The target is the inhibitor of cysteine peptidase from Arthrobacter.

Target sequence: MPVHVITVKSGELFIIELPANPSTGYQWSVVDVPHALELVEEHFTPAITGTTAAGVPAAVGSGGIHTFNFMANGTGEVEIQFDLKRVWESEAIERRKFTVLVS

Starting nanobody, numbered sequentially along the chain shown: QVQLQESGGGLVQAGGSLRLSCAVSGSTSNIIFMDWYRQAPGKQRELVASLLSSGHTDYADSVKGRFTITRDNAKNTVYLQMNSLKPEDTAVYYCHAYPFRISSSSGAWDYWGQGTQVTVSS

Here is the predicted structure of the unmutated complex.
């Protein structure tokens, strides 16, 4: 599985955008936030409020983008993991990891 | 960065079968969903089937039990097997890929193919 690396300076914000379709009950959540980072905000933007591609009408049943905003507060190398699962279930159906290098 | 090209559409009698293919080229490591959508004349485009990179699948109620989405990683190709076709399945079928993104960016969130026509006669 490819490793995705984010490089930021302490005091900077960065964003991770994850596509989801919450009509199925599946939602992204961050597993643990490392001490060097702070989750300052998260929100979901439905695709039906705009076009999914240039010139393409909005689609029925389409999902949207779950946006996670982080502040880098410390320094070092840390990892963020996101799980896609239903809130009441323990097992994720999809996982994504990002390495964050904070200088 | 990602290009999608559908094939396999055509004219088929009700009750028949077709398999659609979506050839995927370019960089695919960020893709979370590979989907099929369809658009019938005069209607909005609708999600038909969805496949997560983990292998989890979901289907529209109108196609459950009749359609199956699969992937061949060696060929970078996603398929939609359509069985027991009905005239109401007549539509242009679109392949779709939905990636994650890092850092704010403008522009489209996703990638679409050009579509392939499926016509089911009674």
């Amino acid at each position: 599985m490819p490793v995705h690396v984010i490089t930021v300076k302490s005091g900077e914000l960065f964003i991770i955008e994850l596509p989801a379709n919450p009509s199925t009950g599946y939602q992204w959540s961050v597993v643990d936030v490392p001490h060097a980072l702070e989750l300052v905000e998260e929100h979901f933007t439905p695709a039906i409020t705009g076009t999914t591609a240039a010139g393409v009408p909005a689609a029925v049943g389409s999902g949207g983008i779950h946006t996670f905003n982080f502040m880098a507060n410390g320094t070092g190398e840390v990892e963020i993991q996101f799980d896609l699962k239903r809130v009441w279930e323990s097992e994720a159906i999809e996982r994504r990891k990002f390495t964050v290098l904070v200088s | 960065q990602v290009q999608l090209q559908e094939s396999g559409g055509g004219l088929v009698q009700a009750g028949g079968s077709l398999r659609l293919s979506c050839a995927v080229s370019g960089s695919t490591s960020n893709i979370i969903f590979m989907d099929w959508y369809r658009q019938a004349p005069g209607k909005q485009r609708e999600l038909v089937a969805s496949l997560l990179s983990s292998g989890h699948t979901d289907y529209a109620d109108s196609v459950k039990g009749r359609f199956t989405i699969t992937r061949d990683n060696a060929k970078n190709t996603v398929y939609l097997q359509m069985n027991s076709l009905k005239p109401e399945d007549t539509a242009v079928y679109y392949c779709h890929a939905y990636p994650f993104r890092i850092s704010s960016s403008s522009g489209a969130w996703d990638y679409w193919g050009q579509g392939t026509q499926v016509t089911v006669s009674s």

Everything reported here, structures and outcomes alike, is computed from predicted complexes judged at their binding interface, not measured in a laboratory.

## Trial 1: S54H + I102L

The starting nanobody is the first working design. Its Ser54, in CDR2, hydrogen-bonds through its side chain to the backbone of target Ile93 and to target Glu94, which its own backbone also bonds. Its Ile102, in CDR3, packs against target Ile6 and Phe98. This variant makes Ser54 a histidine and Ile102 a leucine. It scores far below the working design, which stays. The model offers no trustworthy placement for either new side chain. Histidine's extra bulk may disturb the polar contacts at position 54, but the pair cannot be separated.

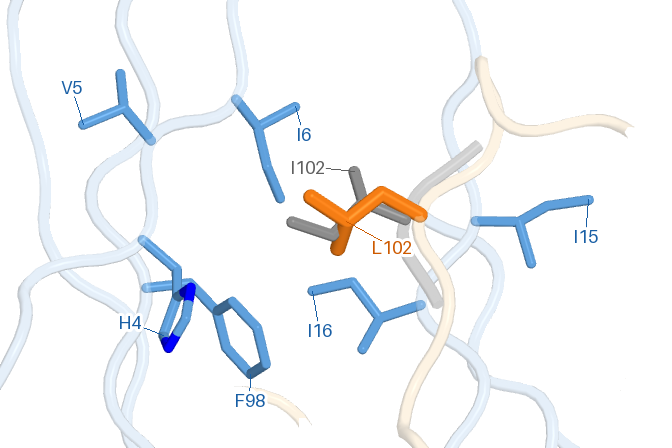
Close-up of I102L, with the old side chain gray, the new one orange and target residues, including Ile6 and Phe98, blue. These views use one predicted model apiece and draw its polar contacts as dashes; a bond that most other predictions lack is treated as absent in the text.

## Trial 2: W109N

Trp109, late in CDR3, packs on target Thr45 and Ile65. The edit replaces its broad aromatic ring with a small, polar asparagine. The variant scores far below the working design and is set aside. Its predicted pose is too uncertain to read contacts from. Losing the aromatic packing is a plausible cost in this sequence context.

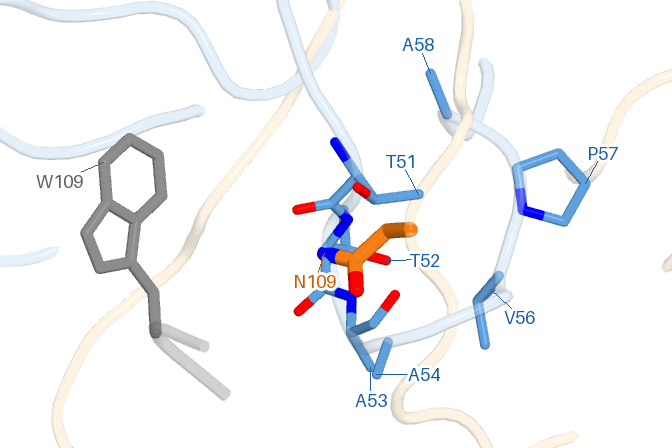
Close-up of W109N, laid onto the earlier design's pose, near target residues Thr51 to Ala54 and Val56 to Ala58.

## Trial 3: S53D + Y98R + W109N

Here W109N returns with two companions. Ser53, in CDR2, hydrogen-bonds to target Glu94 and Arg96; Tyr98, in CDR3, packs on target Pro19, Gly64 and Ile65 and bonds to the backbone of Gly64. The variant scores above the working design and replaces it. Asp53 forms a salt bridge with target Arg96, though it also sits near the like-charged Glu94. Arg98 keeps to Pro19 and gains a hydrogen bond to target Asn21, while Asn109 has no lasting contact. Elsewhere, the binder's Arg101 loses its salt bridge with target Glu17. The new polar and charged partners may outweigh the losses, but the trio cannot be divided. W109N alone did not have this effect on the starting design.

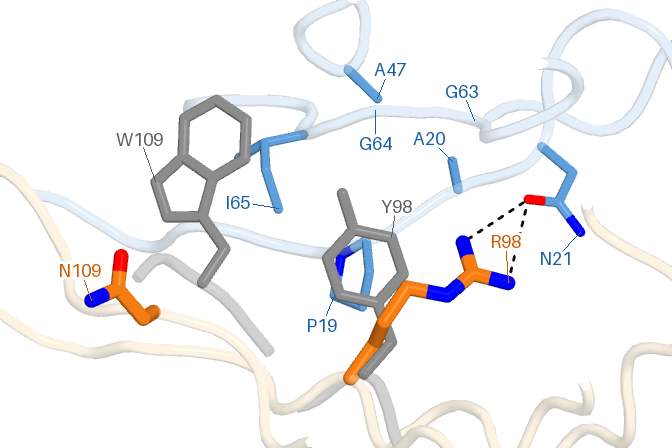
Close-up of Y98R and W109N, with target residues Pro19, Asn21, Gly64 and Ile65 among those drawn.

## Trial 4: I31F + D53Q + G107D

Ile31, in CDR1, meets target Arg96 through a backbone hydrogen bond. Asp53 holds its salt bridge with the same arginine, and Gly107, in CDR3, only grazes target Glu17. With all three edited, the variant scores level with the working design, so it is not carried forward. Phe31 keeps the backbone bond, which does not rely on the side chain. Gln53, having no charge, gives up both the salt bridge and the repulsion from Glu94, which may roughly cancel. Asp107 finds no stable partner.

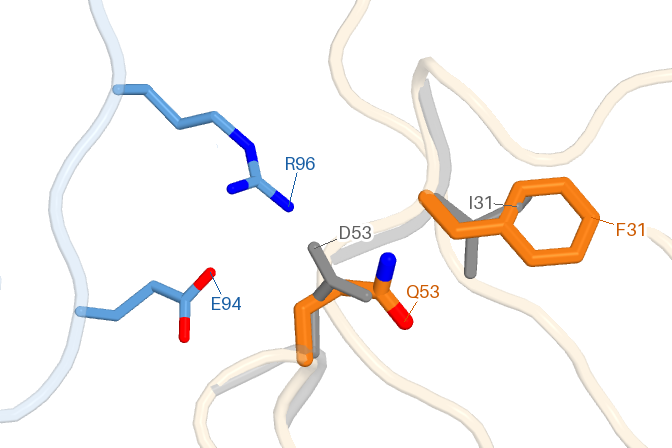
Close-up of I31F and D53Q beside target Glu94 and Arg96.

## Trial 5: P99V

Pro99, in CDR3, makes only slight contact with target Glu17 and Pro19. The edit exchanges its rigid ring for valine. This variant scores above the working design and takes its place. Val99 itself touches the target no more than proline did; the differences lie around it. Arg101 regains its salt bridge with target Glu17, Asn109 hydrogen-bonds to that same glutamate, and the side chain of Ser103 bonds to the backbone of target Ile15. Contacts from Phe33 and Ser50 to target Asn21 disappear. Removing proline's constraint on the backbone may let the loop settle better.

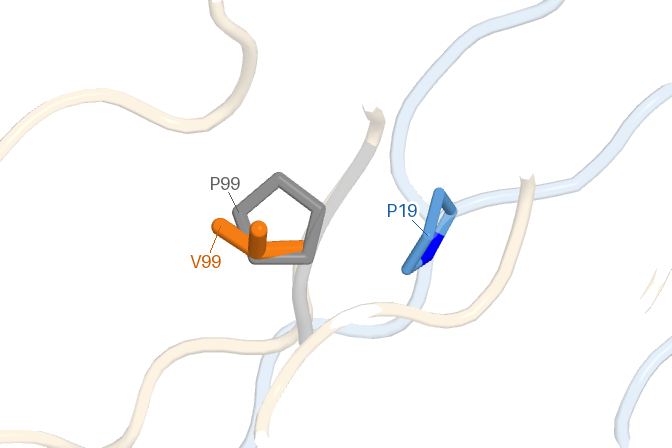
Close-up of P99V beside target Pro19.

## Trial 6: H56S + V99D

His56, in CDR2, packs on target Tyr26 and Ile93, while Val99 lies at the edge of target Glu17 and Pro19. Serine and aspartate replace them. The variant scores far below the working design, which is kept. Ser56 reaches Ile93 only weakly and loses Tyr26, and neighboring Ser54 no longer packs on target Glu94. Asp99 still makes only marginal contact. A small serine probably cannot cover what histidine covers, though the share owed to V99D is unknown.

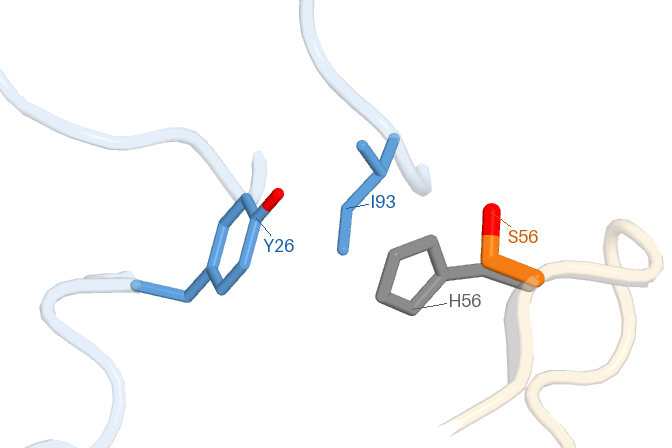
Close-up of H56S, with target Tyr26 and Ile93.

## Trial 7: F33L

Phe33, in CDR1, packs on target Pro19 and Ala20. Leucine is also hydrophobic, but smaller and not aromatic. With this single edit, the variant scores far below the working design, and it goes no further. Leu33 has no lasting contact with the target. Other contacts go too: Leu47's backbone bond to target Val60, Leu52's packing on Glu94 and Arg98's bond to Asn21. Arg98 bonds to the backbone of target Ser62 instead. Leucine is probably too small to fill the aromatic ring's role.

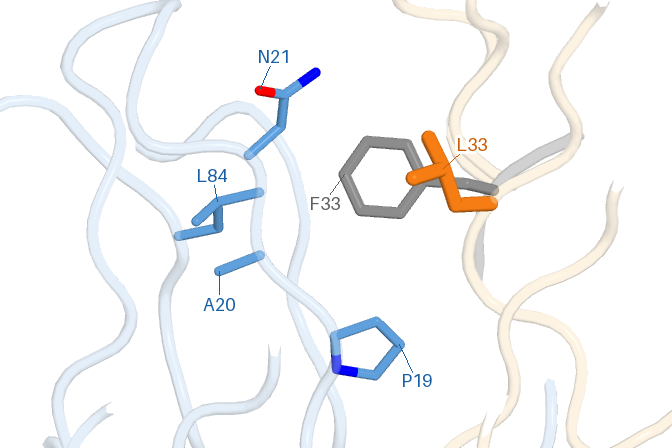
Close-up of F33L, with target Pro19, Ala20, Asn21 and Leu84.

## Trial 8: I31K + L52S + R101Y

Ile31 again contributes its backbone bond to target Arg96. Leu52, in CDR2, packs on target Leu84, Ile93 and Glu94, and Arg101 pairs with target Glu17 through both a salt bridge and backbone bonding. All three are edited together. The result scores far below the working design, which remains in place. No dependable pose emerges, so the new contacts are unknown. Serine is too small and polar to replace leucine's packing, which may contribute, but any of the edits could be responsible.

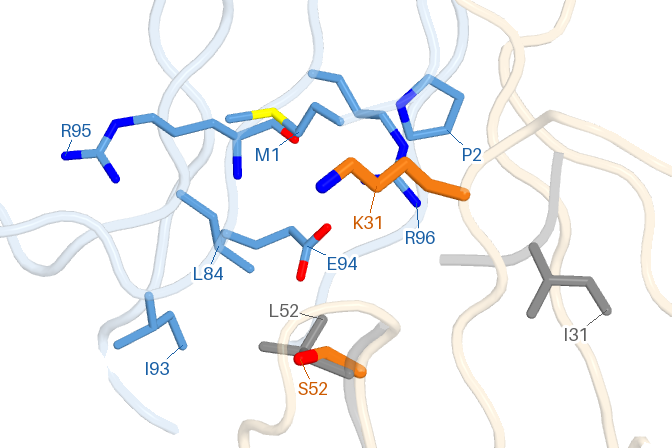
Close-up of I31K and L52S, laid onto the earlier design's pose, near target Leu84, Ile93, Glu94 and Arg96.

## Trial 9: D53E + S104R

Asp53 has its salt bridge with target Arg96 and its uneasy closeness to target Glu94. Ser104, in CDR3, has no stable contact with the target. The first becomes glutamate, the second arginine. Scoring above the working design, this variant becomes the new one. Yet Glu53 only brushes Glu94 and Arg96, Arg104 contacts nothing consistently, and Phe100 stops packing on target Leu18. The listed contacts do not explain the gain, nor show which edit brings it.

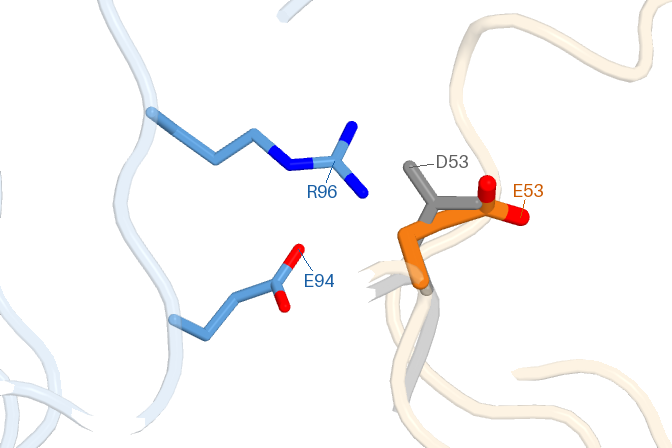
Close-up of D53E beside target Glu94 and Arg96.

## Trial 10: I32W + S54W

Ile32, in CDR1, packs on target Pro19, Trp28 and Arg96. Ser54 keeps its hydrogen bonds to target Ile93 and Glu94. Both become tryptophan, and the variant scores far below the working design, which is retained. Neither tryptophan is placed with confidence. Tryptophan is much larger than either original residue, so crowding is a reasonable suspicion, without showing which position suffers more.

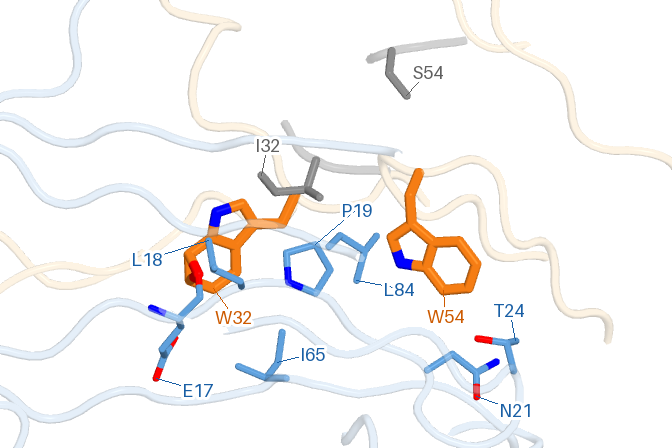
Close-up of I32W and S54W, with target Leu18, Pro19, Asn21 and Leu84 among the residues drawn.

## Trial 11: I32L + D58H + N109Y

Ile32 has the same packing as before, Asp58 in CDR2 lies just within reach of target Thr24, and Asn109 hydrogen-bonds to target Glu17 while packing on Ile65. The triple variant scores far below the working design and is dropped. Most contacts nevertheless survive: Leu32 keeps its neighbors and adds Glu94, His58 changes little, and Tyr109 retains its bond and packs on Glu17 as well. Ile31's backbone bond to Arg96 is lost. That seems too little to account for so large a drop.

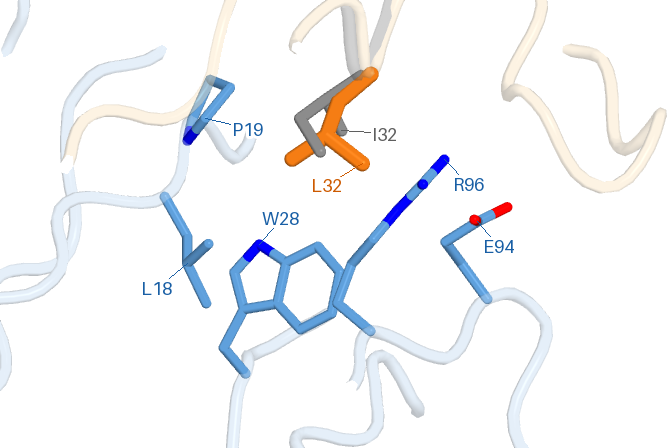
Close-up of I32L, with target Pro19, Trp28, Glu94 and Arg96 among the residues drawn.

## Trial 12: F33L + S103D

F33L is tried again, now on the updated working design, where Phe33 still packs on target Pro19 and Ala20. Its partner edit alters Ser103, in CDR3, whose backbone pairs with that of target Ile15. The variant scores far below the working design, which does not change. Neither new residue has a reliable predicted position. The loss of aromatic packing seen with F33L alone may recur here; what S103D adds is unclear.

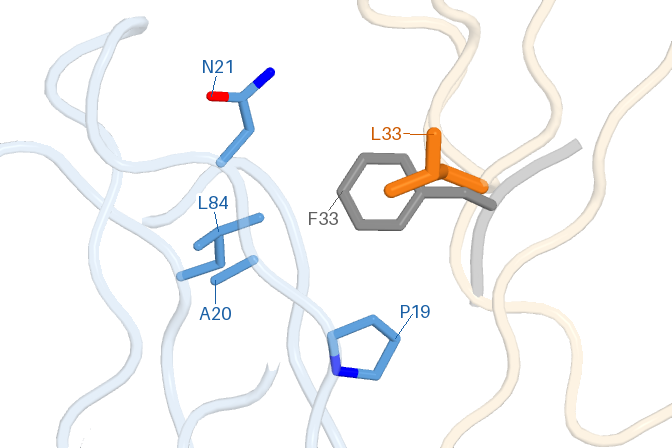
Close-up of F33L, with target Pro19, Ala20, Asn21 and Leu84.

## Trial 13: S29F + N30S + I31L

These neighbors all lie in CDR1. Ser29 makes a backbone hydrogen bond to target His4, Asn30 skims the same histidine, and Ile31 bonds to target Arg96 through its backbone. The variant scores level with the working design, so nothing is carried forward. Phe29 trades the backbone bond for packing on His4, Ser30 loses its slight contact, and Leu31 keeps its bond. Ile32 no longer packs on target Trp28. Gains and losses may simply balance.

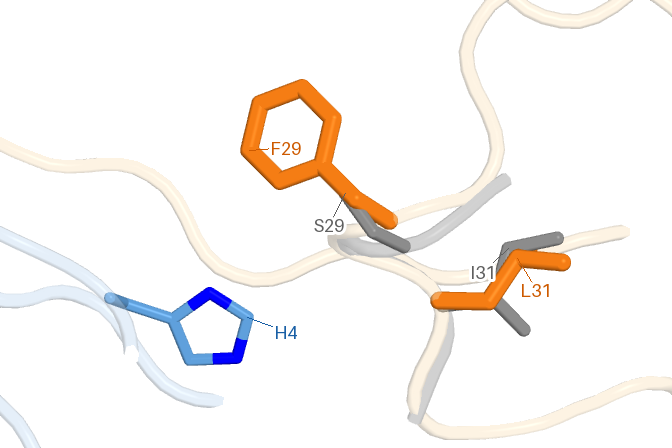
Close-up of S29F and I31L near target His4.

## Trial 14: S54N + R101L

Ser54 is bonded to target Ile93 and Glu94, and Arg101 to target Glu17, partly through its salt bridge. Asparagine and leucine take their places. The variant scores far below the working design and is discarded. The prediction settles on no clear pose. Leucine carries no charge to pair with Glu17, a likely cost, but S54N may matter as much.

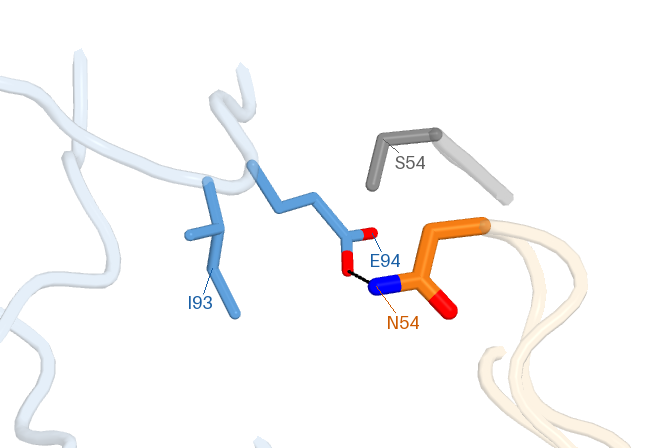
Close-up of S54N beside target Ile93 and Glu94.

## Trial 15: I32L + F100E

Ile32 packs on target Pro19, Trp28 and Arg96; Phe100, in CDR3, packs on target His4 and Phe98. The edits bring in leucine and a charged glutamate. This variant scores far below the working design, which is unchanged. Glu100 gains a salt bridge with target Arg96 and stays against His4, but loses Phe98. Leu32 exchanges Arg96 for Glu94. The new salt bridge may not repay the lost aromatic packing, though I32L could also contribute.

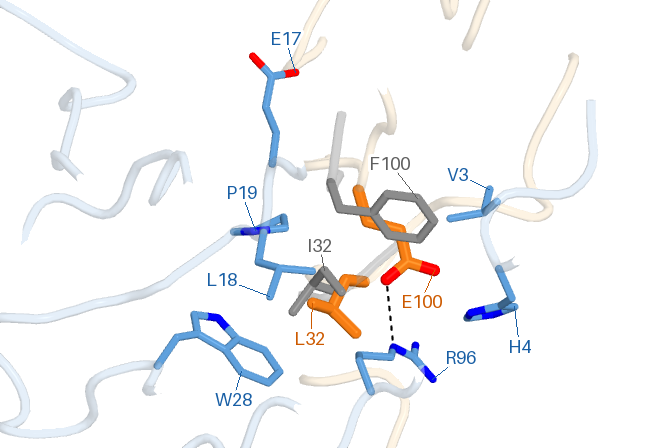
Close-up of I32L and F100E, with target His4, Pro19, Trp28 and Arg96 among the residues drawn.

## Trial 16: S54N

This time S54N stands alone, against the same Ser54 contacts with target Ile93 and Glu94. The variant scores far below the working design, so Ser54 stays. Asn54 keeps its side-chain bond to the backbone of Ile93 but loses every listed contact with Glu94; Phe100 regains packing on target Leu18. Although asparagine is polar too, its larger side chain may not suit this spot.

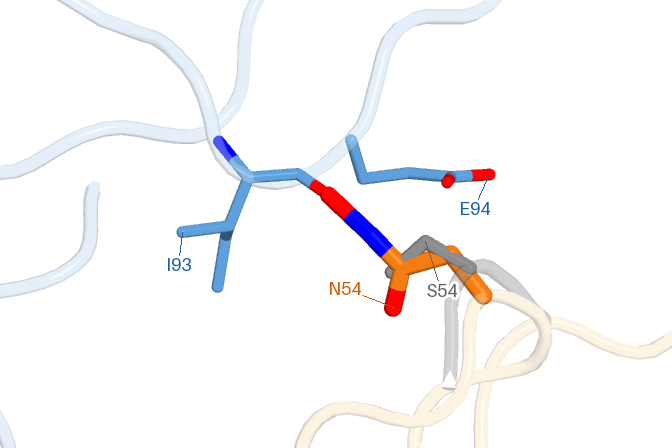
Close-up of S54N beside target Ile93 and Glu94.

## What this target wants from a binder

The best design overall is the one from trial 9, carrying S53E + Y98R + P99V + S104R + W109N relative to the start. It scores far above the starting nanobody, and its predicted interface is confident.

Final design: QVQLQESGGGLVQAGGSLRLSCAVSGSTSNIIFMDWYRQAPGKQRELVASLLESGHTDYADSVKGRFTITRDNAKNTVYLQMNSLKPEDTAVYYCHARVFRISRSSGANDYWGQGTQVTVSS

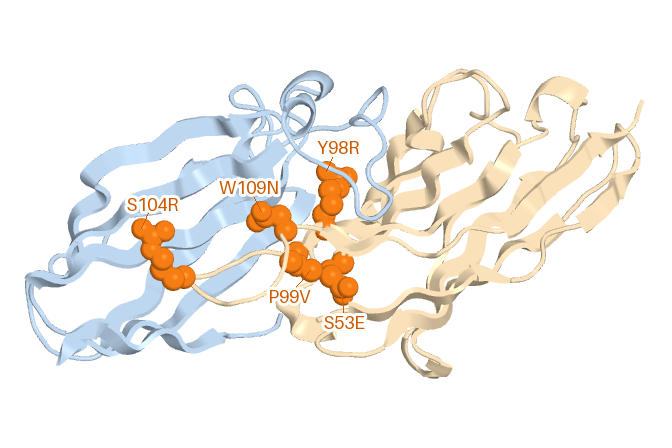
The whole final complex, with the target pale blue, the binder pale orange and the side chains that differ from the start shown as orange spheres.

The predictions favor keeping two binder residues above all, because single edits test them. Ser54 should stay small and polar beside target Ile93 and Glu94; asparagine fails alone, and histidine and tryptophan fail in combinations. Phe33 should stay aromatic against Pro19 and Ala20, since leucine fails alone.

Other positions call for more caution. Hydrophobic Ile32, Leu52, Phe100 and Ile102, along with His56, pack on the target, and positively charged Arg101 faces Glu17. Every variant that changes one of them scores far lower, but always with another edit present.

In CDR3, valine is favored over proline at position 99. Arg98 arrives in a successful trio, so its own value is likely but unproven. Asn109 depends on context: it fails alone in the starting design, yet belongs to the best one.

Position 53 is forgiving, accepting serine, aspartate, glutamine or glutamate in different settings. Position 31 accepts phenylalanine or leucine, perhaps because its bond to Arg96 comes from the backbone.

What to avoid, then, is bulk at position 54, loss of the aromatic ring at 33 and, more tentatively, a negative charge in place of Phe100 or loss of the positive charge at 101.